Q: The target is a putative GNAT family acetyltransferase from Gammaproteobacteria.

Target sequence: MEIRKYSSRYRSQCIEAFESNIGQYFDSSERAEFIEYLDALSESSEYYICLESGGEKLLGCGGIGLNSSVASLAWGLVHKDFHGQGIGTQLTDFRLSYIKHNISLDKVKIETSQHTQGFYEKRGFTVTKTTPNGFGAGIDCVAMELM

Starting binder: MSERVERLLEEYVREKGGRGRLPSEILGLAALELARRADIGERRAFRIVRKIRREARSAEEAARLLRFLFRHGSRIDSPEEVVRVGRALAER

Predicted structure:
């Protein structure tokens, strides 16, 4: 697996990976929001893709958002066909390591679903707020942080 | 840099007369700016911006509410309801 900075050549594959997660992890109304996010990325943005070794097949993607005192994990996803293979862990570890080595901040934040909450709890994140149906019917917005 | 998106919103509204809807190319930039300035997660920020675009009566109203949230959104409990709350207050 290779982690590389996003470029628009991977746009269609990122959208396909997002679509594979609609229902349980993302609401269908968020597809347009994800596309708007991808199209707002610039050269200075920190969005990353995971590629299959020696190929151009996208396995997952995810990014880092910054404000002056806080970093966040943004729009992280793994194509459904590749769940359970440690790709999500590797992408999360890469992003946390990047933050630790490049950014002097006290806190990392994420907003995720109740279905992914346990994944981040195992990595030391704690819940700060839960908004029922915050991302759509049946998909809660679970705000979490890592000190 | 923090005022660049505010200027783009103002210029768009001025050029188009303030009617209609903000275009999608501005929505992405506005959502990233909201996330950065108001300490709102990016996923949630995109929902808020699209809700404002959908519910506002005009591009001018949407732009005004977005600028309000850029400056004050970190102190607002439910920024998702800014259109509804703003209208309720205006009818007092």
């Amino acid at each position: 697996m290779e982690i590389r900075k996003y470029s628009s050549r991977y746009r269609s594959q990122c959208i396909e990976a997002f679509e594979s997660n609609i229902g349980q992890y993302f609401d269908s109304s968020e597809r347009a929001e994800f596309i708007e996010y991808l199209d707002a990325l610039s050269e200075s943005s920190e969005y990353y893709i995971c590629l299959e070794s020696g190929g151009e097949k996208l396995l997952g993607c995810g990014g880092i958002g910054l404000n002056s005192s806080v970093a966040s994990l943004a729009w992280g996803l793994v194509h459904k066909d590749f769940h359970g293979q440690g790709i999500g862990t590797q992408l999360t570890d890469f992003r946390l390591s990047y933050i630790k080595h490049n950014i002097s901040l006290d806190k990392v934040k994420i907003e995720t679903s109740q279905h992914t909450q346990g994944f981040y709890e195992k990595r030391g994140f704690t819940v700060t707020k839960t908004t029922p149906n915050g991302f759509g019917a049946g998909i809660d917005c679970v705000a979490m942080e890592l000190m | 840099m923090s005022e660049r998106v505010e200027r783009l919103l103002e210029e768009y509204v001025r050029e188009k007369g303030g009617r209609g809807r903000l275009p999608s190319e501005i929505l992405g930039l506005a959502a990233l700016e909201l996330a950065r300035r108001a300490d709102i997660g990016e996923r949630r920020a995109f929902r808020i911006v699209r809700k404002i675009r959908r519910e506002a009566r005009s591009a001018e109203e949407a732009a005004r509410l977005l600028r309000f949230l850029f400056r004050h959104g970190s102190r607002i409990d439910s920024p998702e309801e800014v259109v509804r709350v703003g209208r309720a207050l205006a009818e007092r």

A: All structures and effects on binding are computed estimates, untested by experiment.

Q: What do G28W, R47K and R50H do to the binder?

A: Gly28 grazes target Glu36 and Ala40. Arg47 hydrogen-bonds to target Ser29 and the Phe135 backbone, while Arg47 and Arg50 form salt bridges with target Glu33 and Glu36, respectively. Predicted affinity is much lower. No reliable pose emerges, perhaps because lysine and histidine cannot reproduce the arginines' bonding.

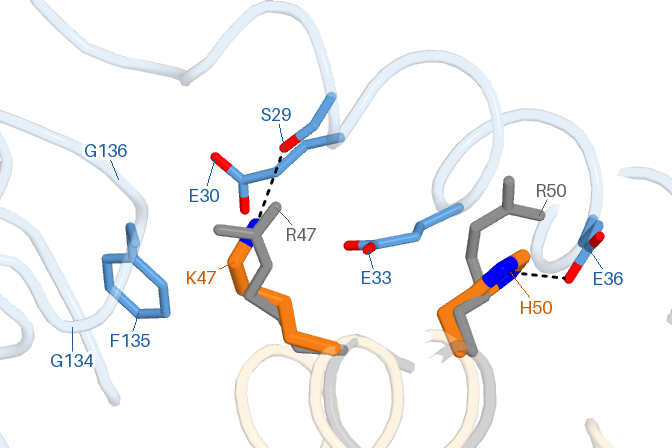
R47K and R50H are shown near target Ser29, Glu33, Glu36 and Phe135, with old side chains gray, new ones orange and target residues blue. In every panel, a dashed line is a polar contact in that particular model; the text follows the consensus of the predictions, so the two can differ.

Q: What about R36T, R44E and F46N?

A: Arg36 touches target Asn67, Arg44 meets target Glu111 near Lys129, and Phe46 rests against target Glu33, Glu36, Tyr37 and Trp75. This variant is predicted to destabilize the complex severely. Its placement is uncertain, but lost aromatic packing and repulsion from target Glu111 are plausible causes.

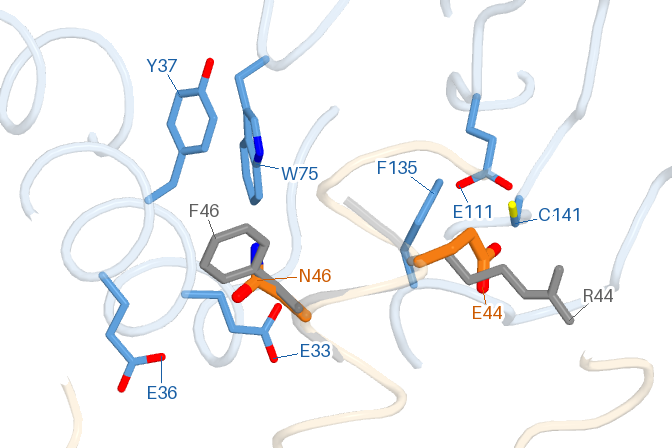
F46N and R44E are overlaid on the parent's pose beside target Tyr37, Trp75 and Glu111.

Q: And L29N, L32I and R47Y?

A: Leu29 brushes target Ala40, Leu32 sits against target Tyr37 and Ala40, and Arg47 pairs with target Glu33. The mutations are expected to reduce affinity sharply. New contacts are unresolved, though tyrosine cannot keep that salt bridge.

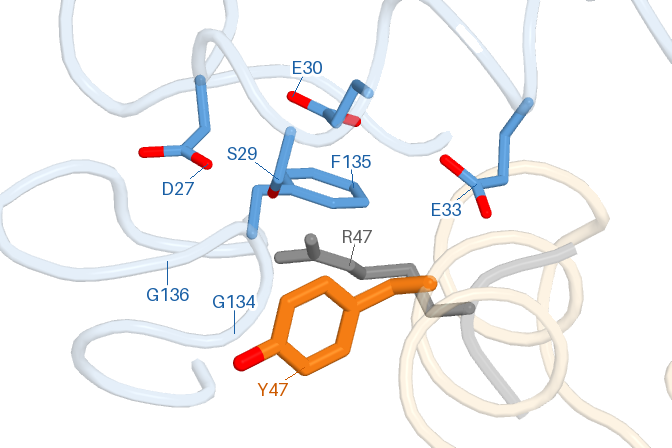
R47Y appears with target Ser29, Glu33 and Phe135.

Q: How do R36A, R43T and R44H fare?

A: Arg36 and Arg44 contact target Asn67 and Glu111, respectively. Arg43 pairs with target Glu30, hydrogen-bonds to the target's Tyr25 backbone and lies against its Phe26, Trp75 and Phe135. Predicted affinity is far lower. The pose is unreliable; threonine is probably too short to span that aromatic and acidic site.

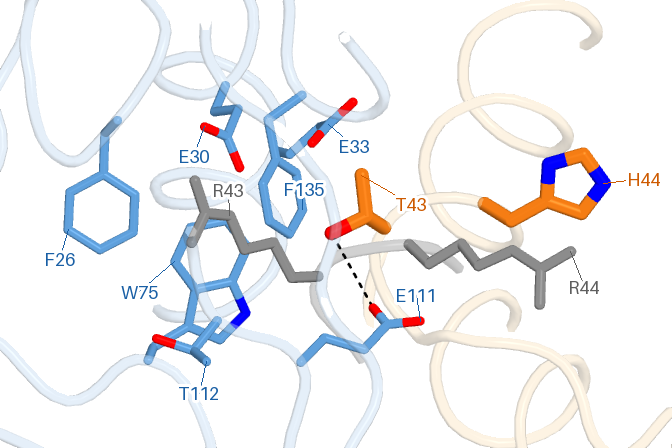
R43T and R44H appear with target Glu30, Trp75 and Glu111.

Q: What follows from R36K, E42A and R44E?

A: The arginines again meet target Asn67 and Glu111, while Glu42 skims target Tyr37, Gly65, Ala74 and Trp75. The variant is predicted to destabilize the complex greatly, leaving no clear arrangement. Charge repulsion between binder Glu44 and target Glu111 may contribute.

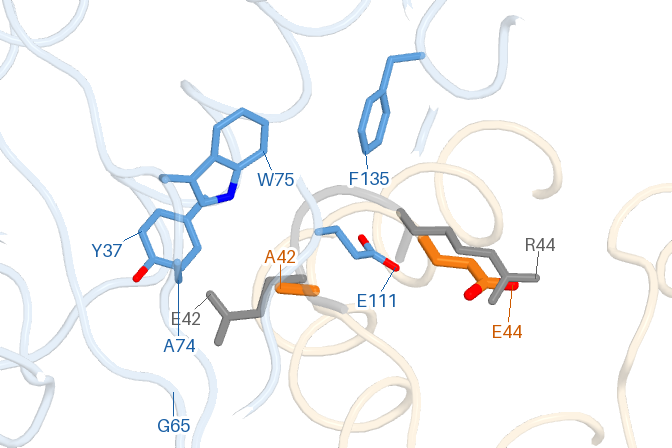
R44E and E42A are shown with target Tyr37, Trp75 and Glu111.

Q: And L29Y, D39Y and R50K?

A: Leu29 lightly touches target Ala40, while Asp39 and Arg50 form salt bridges with target Lys109 and Glu36. Predicted affinity is much lower. Contacts cannot be assigned, but losing a charge pair while adding two bulky rings could be costly.

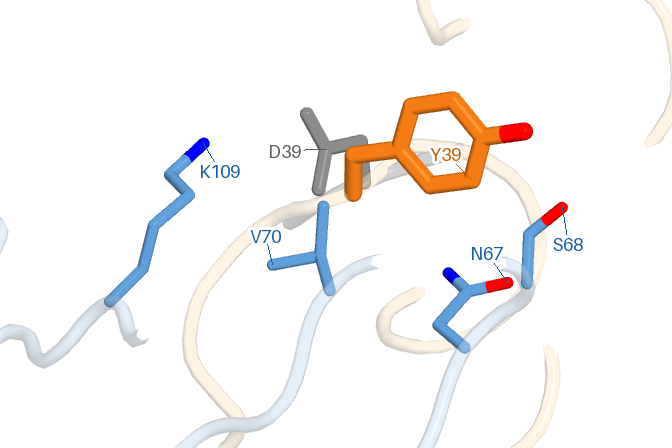
D39Y appears beside target Asn67 and Lys109.

Q: What about A38S, I40L and R71S?

A: None of the original residues contacts the target steadily. Together the mutations are expected to enhance affinity greatly, and this variant becomes the parent.

Binder Ser38, Leu40 and Ala35 now make backbone hydrogen bonds to target Lys109, while Ser71 has no steady contact. Binder Glu42 gains a hydrogen bond to target Ser72, and binder Arg50 reaches target Ala32. The binder loses Asp39's salt bridge, along with the packing of Leu27 and Phe46 against target Glu36 and Trp75, respectively. Because the new loop bonds involve backbone, the benefit may come from a better loop shape, though no single mutation can be credited.

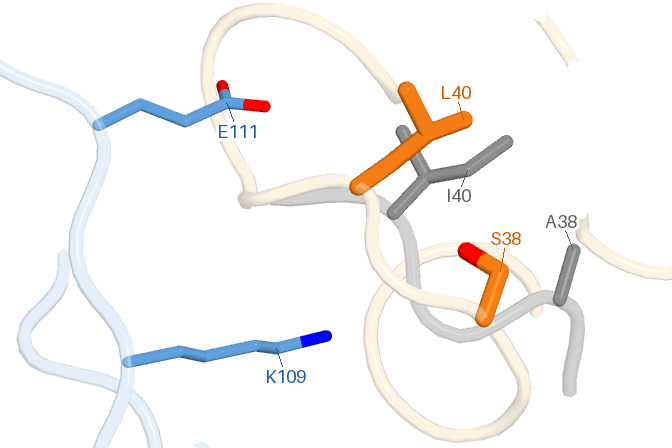
I40L and A38S are shown with target Lys109 and Glu111.

Q: How do L29W, R43M and R47K affect this parent?

A: Leu29 borders target Ala40, and the arginines pair with target Glu30 and Glu33, both touching target Phe135. The set is expected to reduce affinity steeply. No dependable pose results; methionine could pack against aromatic rings but lacks arginine's charge and hydrogen-bond donors.

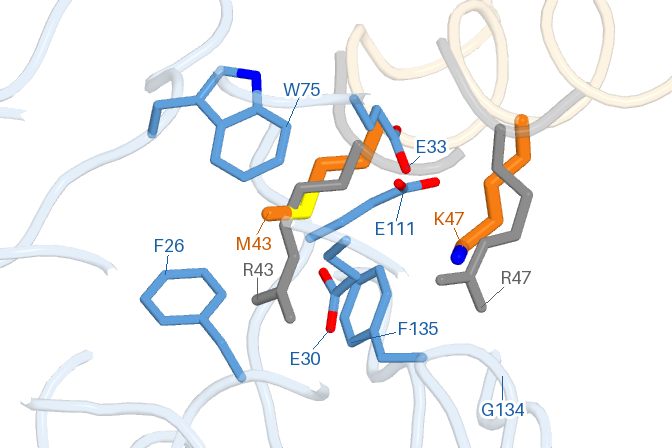
R43M and R47K appear with target Glu30, Glu33 and Phe135.

Q: And S24E, L40I and E42N?

A: Ser24 grazes target Glu36, Leu40 bonds through its backbone to target Lys109, and Glu42 hydrogen-bonds to target Ser72 and touches target Ala74. Predicted affinity is essentially unchanged, so the parent stays. These contacts all persist, and binder Arg43 adds a backbone bond to target Glu111. Position 42 apparently can hydrogen-bond here without a charge.

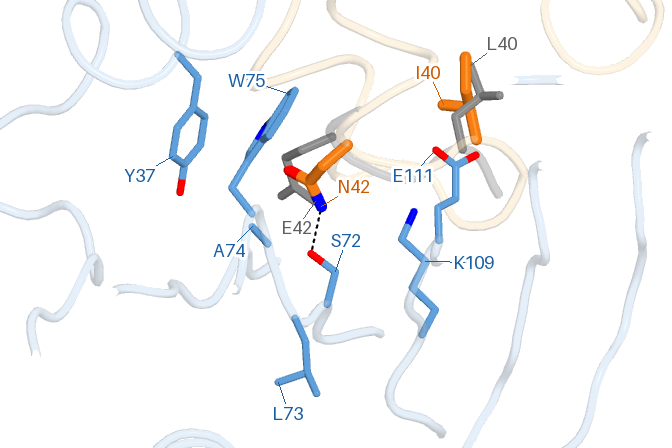
E42N and L40I are shown with target Ser72, Ala74 and Lys109.

Q: What do G28N, F46R and D77Y do?

A: Gly28 lies by target Glu36 and Ala40, Phe46 covers target Glu33, Glu36 and Tyr37, and Asp77 pairs with target Lys129. The mutations are predicted to destabilize the complex strongly. The geometry is unclear, but lost ring packing or the missing salt bridge may matter.

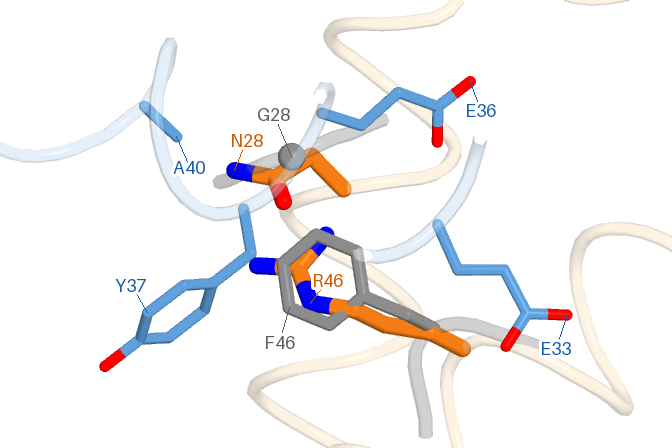
F46R and G28N appear with target Glu33, Glu36, Tyr37 and Ala40.

Q: What about L32F, G41N and R47Y?

A: Leu32 contacts target Tyr37 and Ala40, Gly41 makes a backbone bond to target Glu111, and Arg47 engages target Ser29, Glu33 and Phe135. Predicted affinity is far lower, with no settled pose. Besides removing arginine's bonds, the set may strain the loop by replacing its flexible glycine.

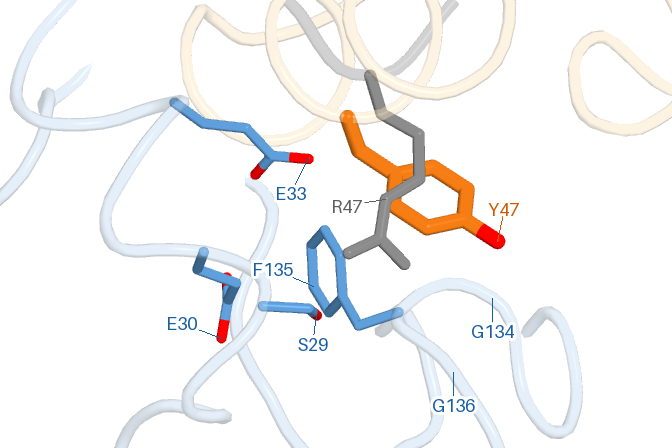
R47Y is shown beside target Ser29, Glu33 and Phe135.

Q: And S38A, E42Y and I52V?

A: Ser38 bonds to target Lys109, Glu42 meets target Ser72 and Ala74, and Ile52 has no steady target partner. This combination is expected to reduce affinity greatly. Its contacts are uncertain, though tyrosine may be too large for position 42.

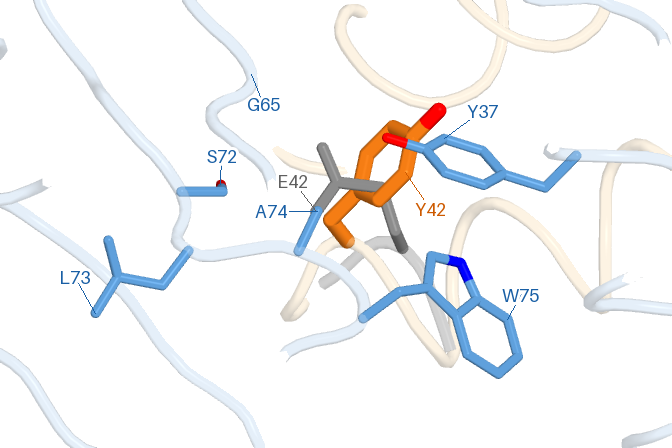
E42Y appears with target Tyr37, Ser72 and Ala74.

Q: How do R4E, V13L and R54E fare?

A: None of these positions holds a target contact. Predicted affinity is higher, making this the new parent. The replacements also lack steady target partners, so contacts do not explain the gain.

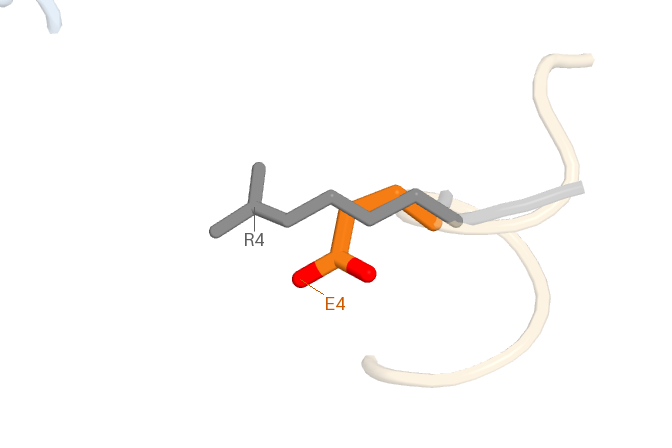
R4E is shown, with no target residue near enough to draw.

Q: What follows from L40R, E42Y and F46K?

A: Leu40 and Glu42 bond to target Lys109 and Ser72, and Phe46 leans on the target helix carrying Tyr37. The variant is predicted to destabilize the complex severely. No trustworthy pose remains; crowding at binder position 42 and loss of the phenylalanine ring are possible reasons.

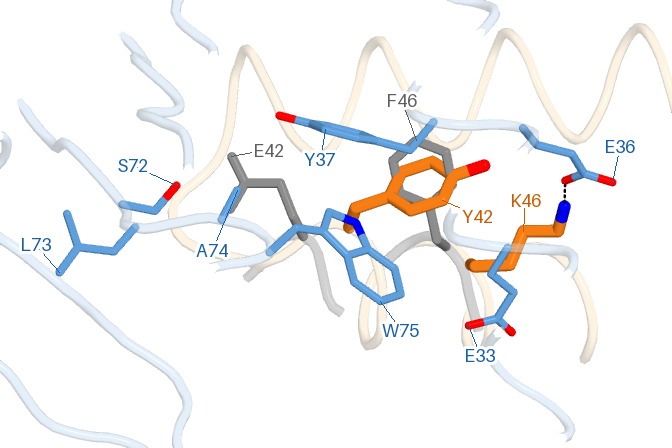
E42Y and F46K appear with target Glu36, Tyr37 and Ser72.

Q: And S38D, L40K and R43L?

A: Ser38 and Leu40 bond to target Lys109, while Arg43 spans target Glu30 and the nearby aromatic rings. Predicted affinity is much lower. Placement is doubtful, but leucine cannot supply arginine's polar contacts, and the new lysine might repel target Lys109.

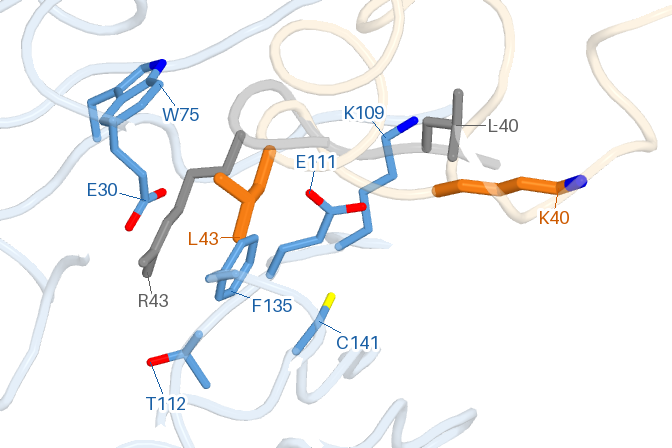
R43L and L40K are overlaid on the parent's pose near target Glu30, Trp75 and Lys109.

Q: What about S24K, R37E and L89A?

A: Ser24 brushes target Glu36; the others have no steady target contact. The mutations are expected to enhance affinity and are carried forward. Binder Lys24 only grazes target Glu36, as binder Glu37 does target Asn67. Charge attraction could help the lysine, but such faint contacts explain little.

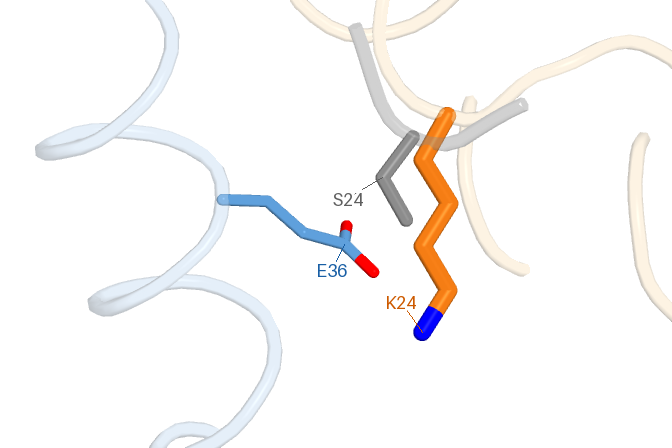
S24K appears beside target Glu36.

Q: And K24H, L29W and L40N?

A: Lys24 and Leu29 skim target Glu36 and Ala40, and Leu40 bonds to target Lys109. Predicted affinity is far lower, so the parent stays. The pose is undefined; tryptophan may crowd the interface, or asparagine may unsettle the loop.

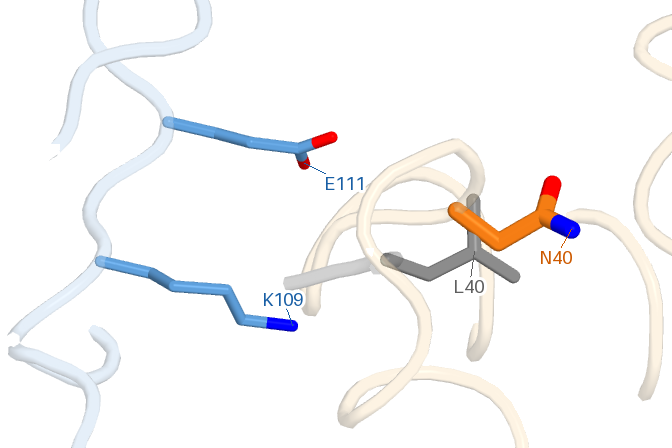
L40N is shown with target Lys109 and Glu111.

Q: Which design is best overall?

A: The one combining A38S, I40L, R71S, R4E, V13L, R54E, S24K, R37E and L89A. Its predicted affinity is far higher than the starting binder's, and its interface is modeled with confidence.

Its sequence: MSEEVERLLEEYLREKGGRGRLPKEILGLAALELARESDLGERRAFRIVRKIREEARSAEEAARLLRFLFSHGSRIDSPEEVVRVGRAAAER

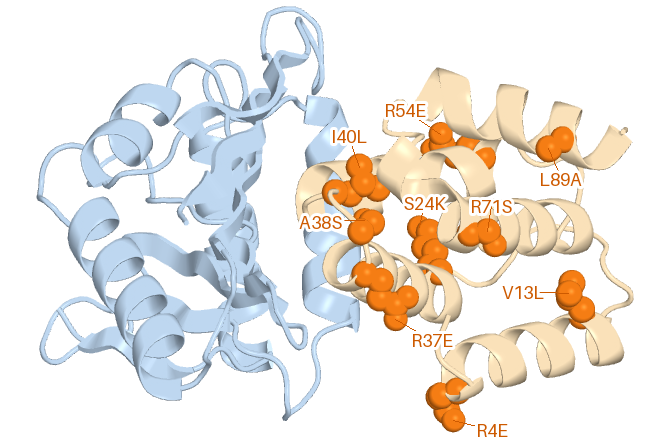
The final complex shows the target in pale blue, the binder in pale orange and the mutated side chains as orange spheres.

Q: What does this target want from a binder?

A: The predictions favor a binder helix presenting Arg43, Arg44, Arg47 and Arg50 to target Glu30, Glu111, Glu33 and Glu36, respectively, with Arg43 also nestled against aromatic rings. Hydrophobic binder Leu32 and Phe46 cover target Tyr37, and acidic binder Asp77 pairs with target Lys129.

They also favor backbone bonds from binder Ala35, Ser38 and Leu40 to target Lys109, and from binder Gly41 to target Glu111. Leucine or isoleucine suits binder position 40, and a modestly sized hydrogen-bonding residue, glutamate or asparagine, suits 42.

They argue against replacing those arginines or Phe46, placing bulky rings at binder position 29 or 42, or making position 40 polar. Because the mutations come in groups, each single-position preference remains an inference.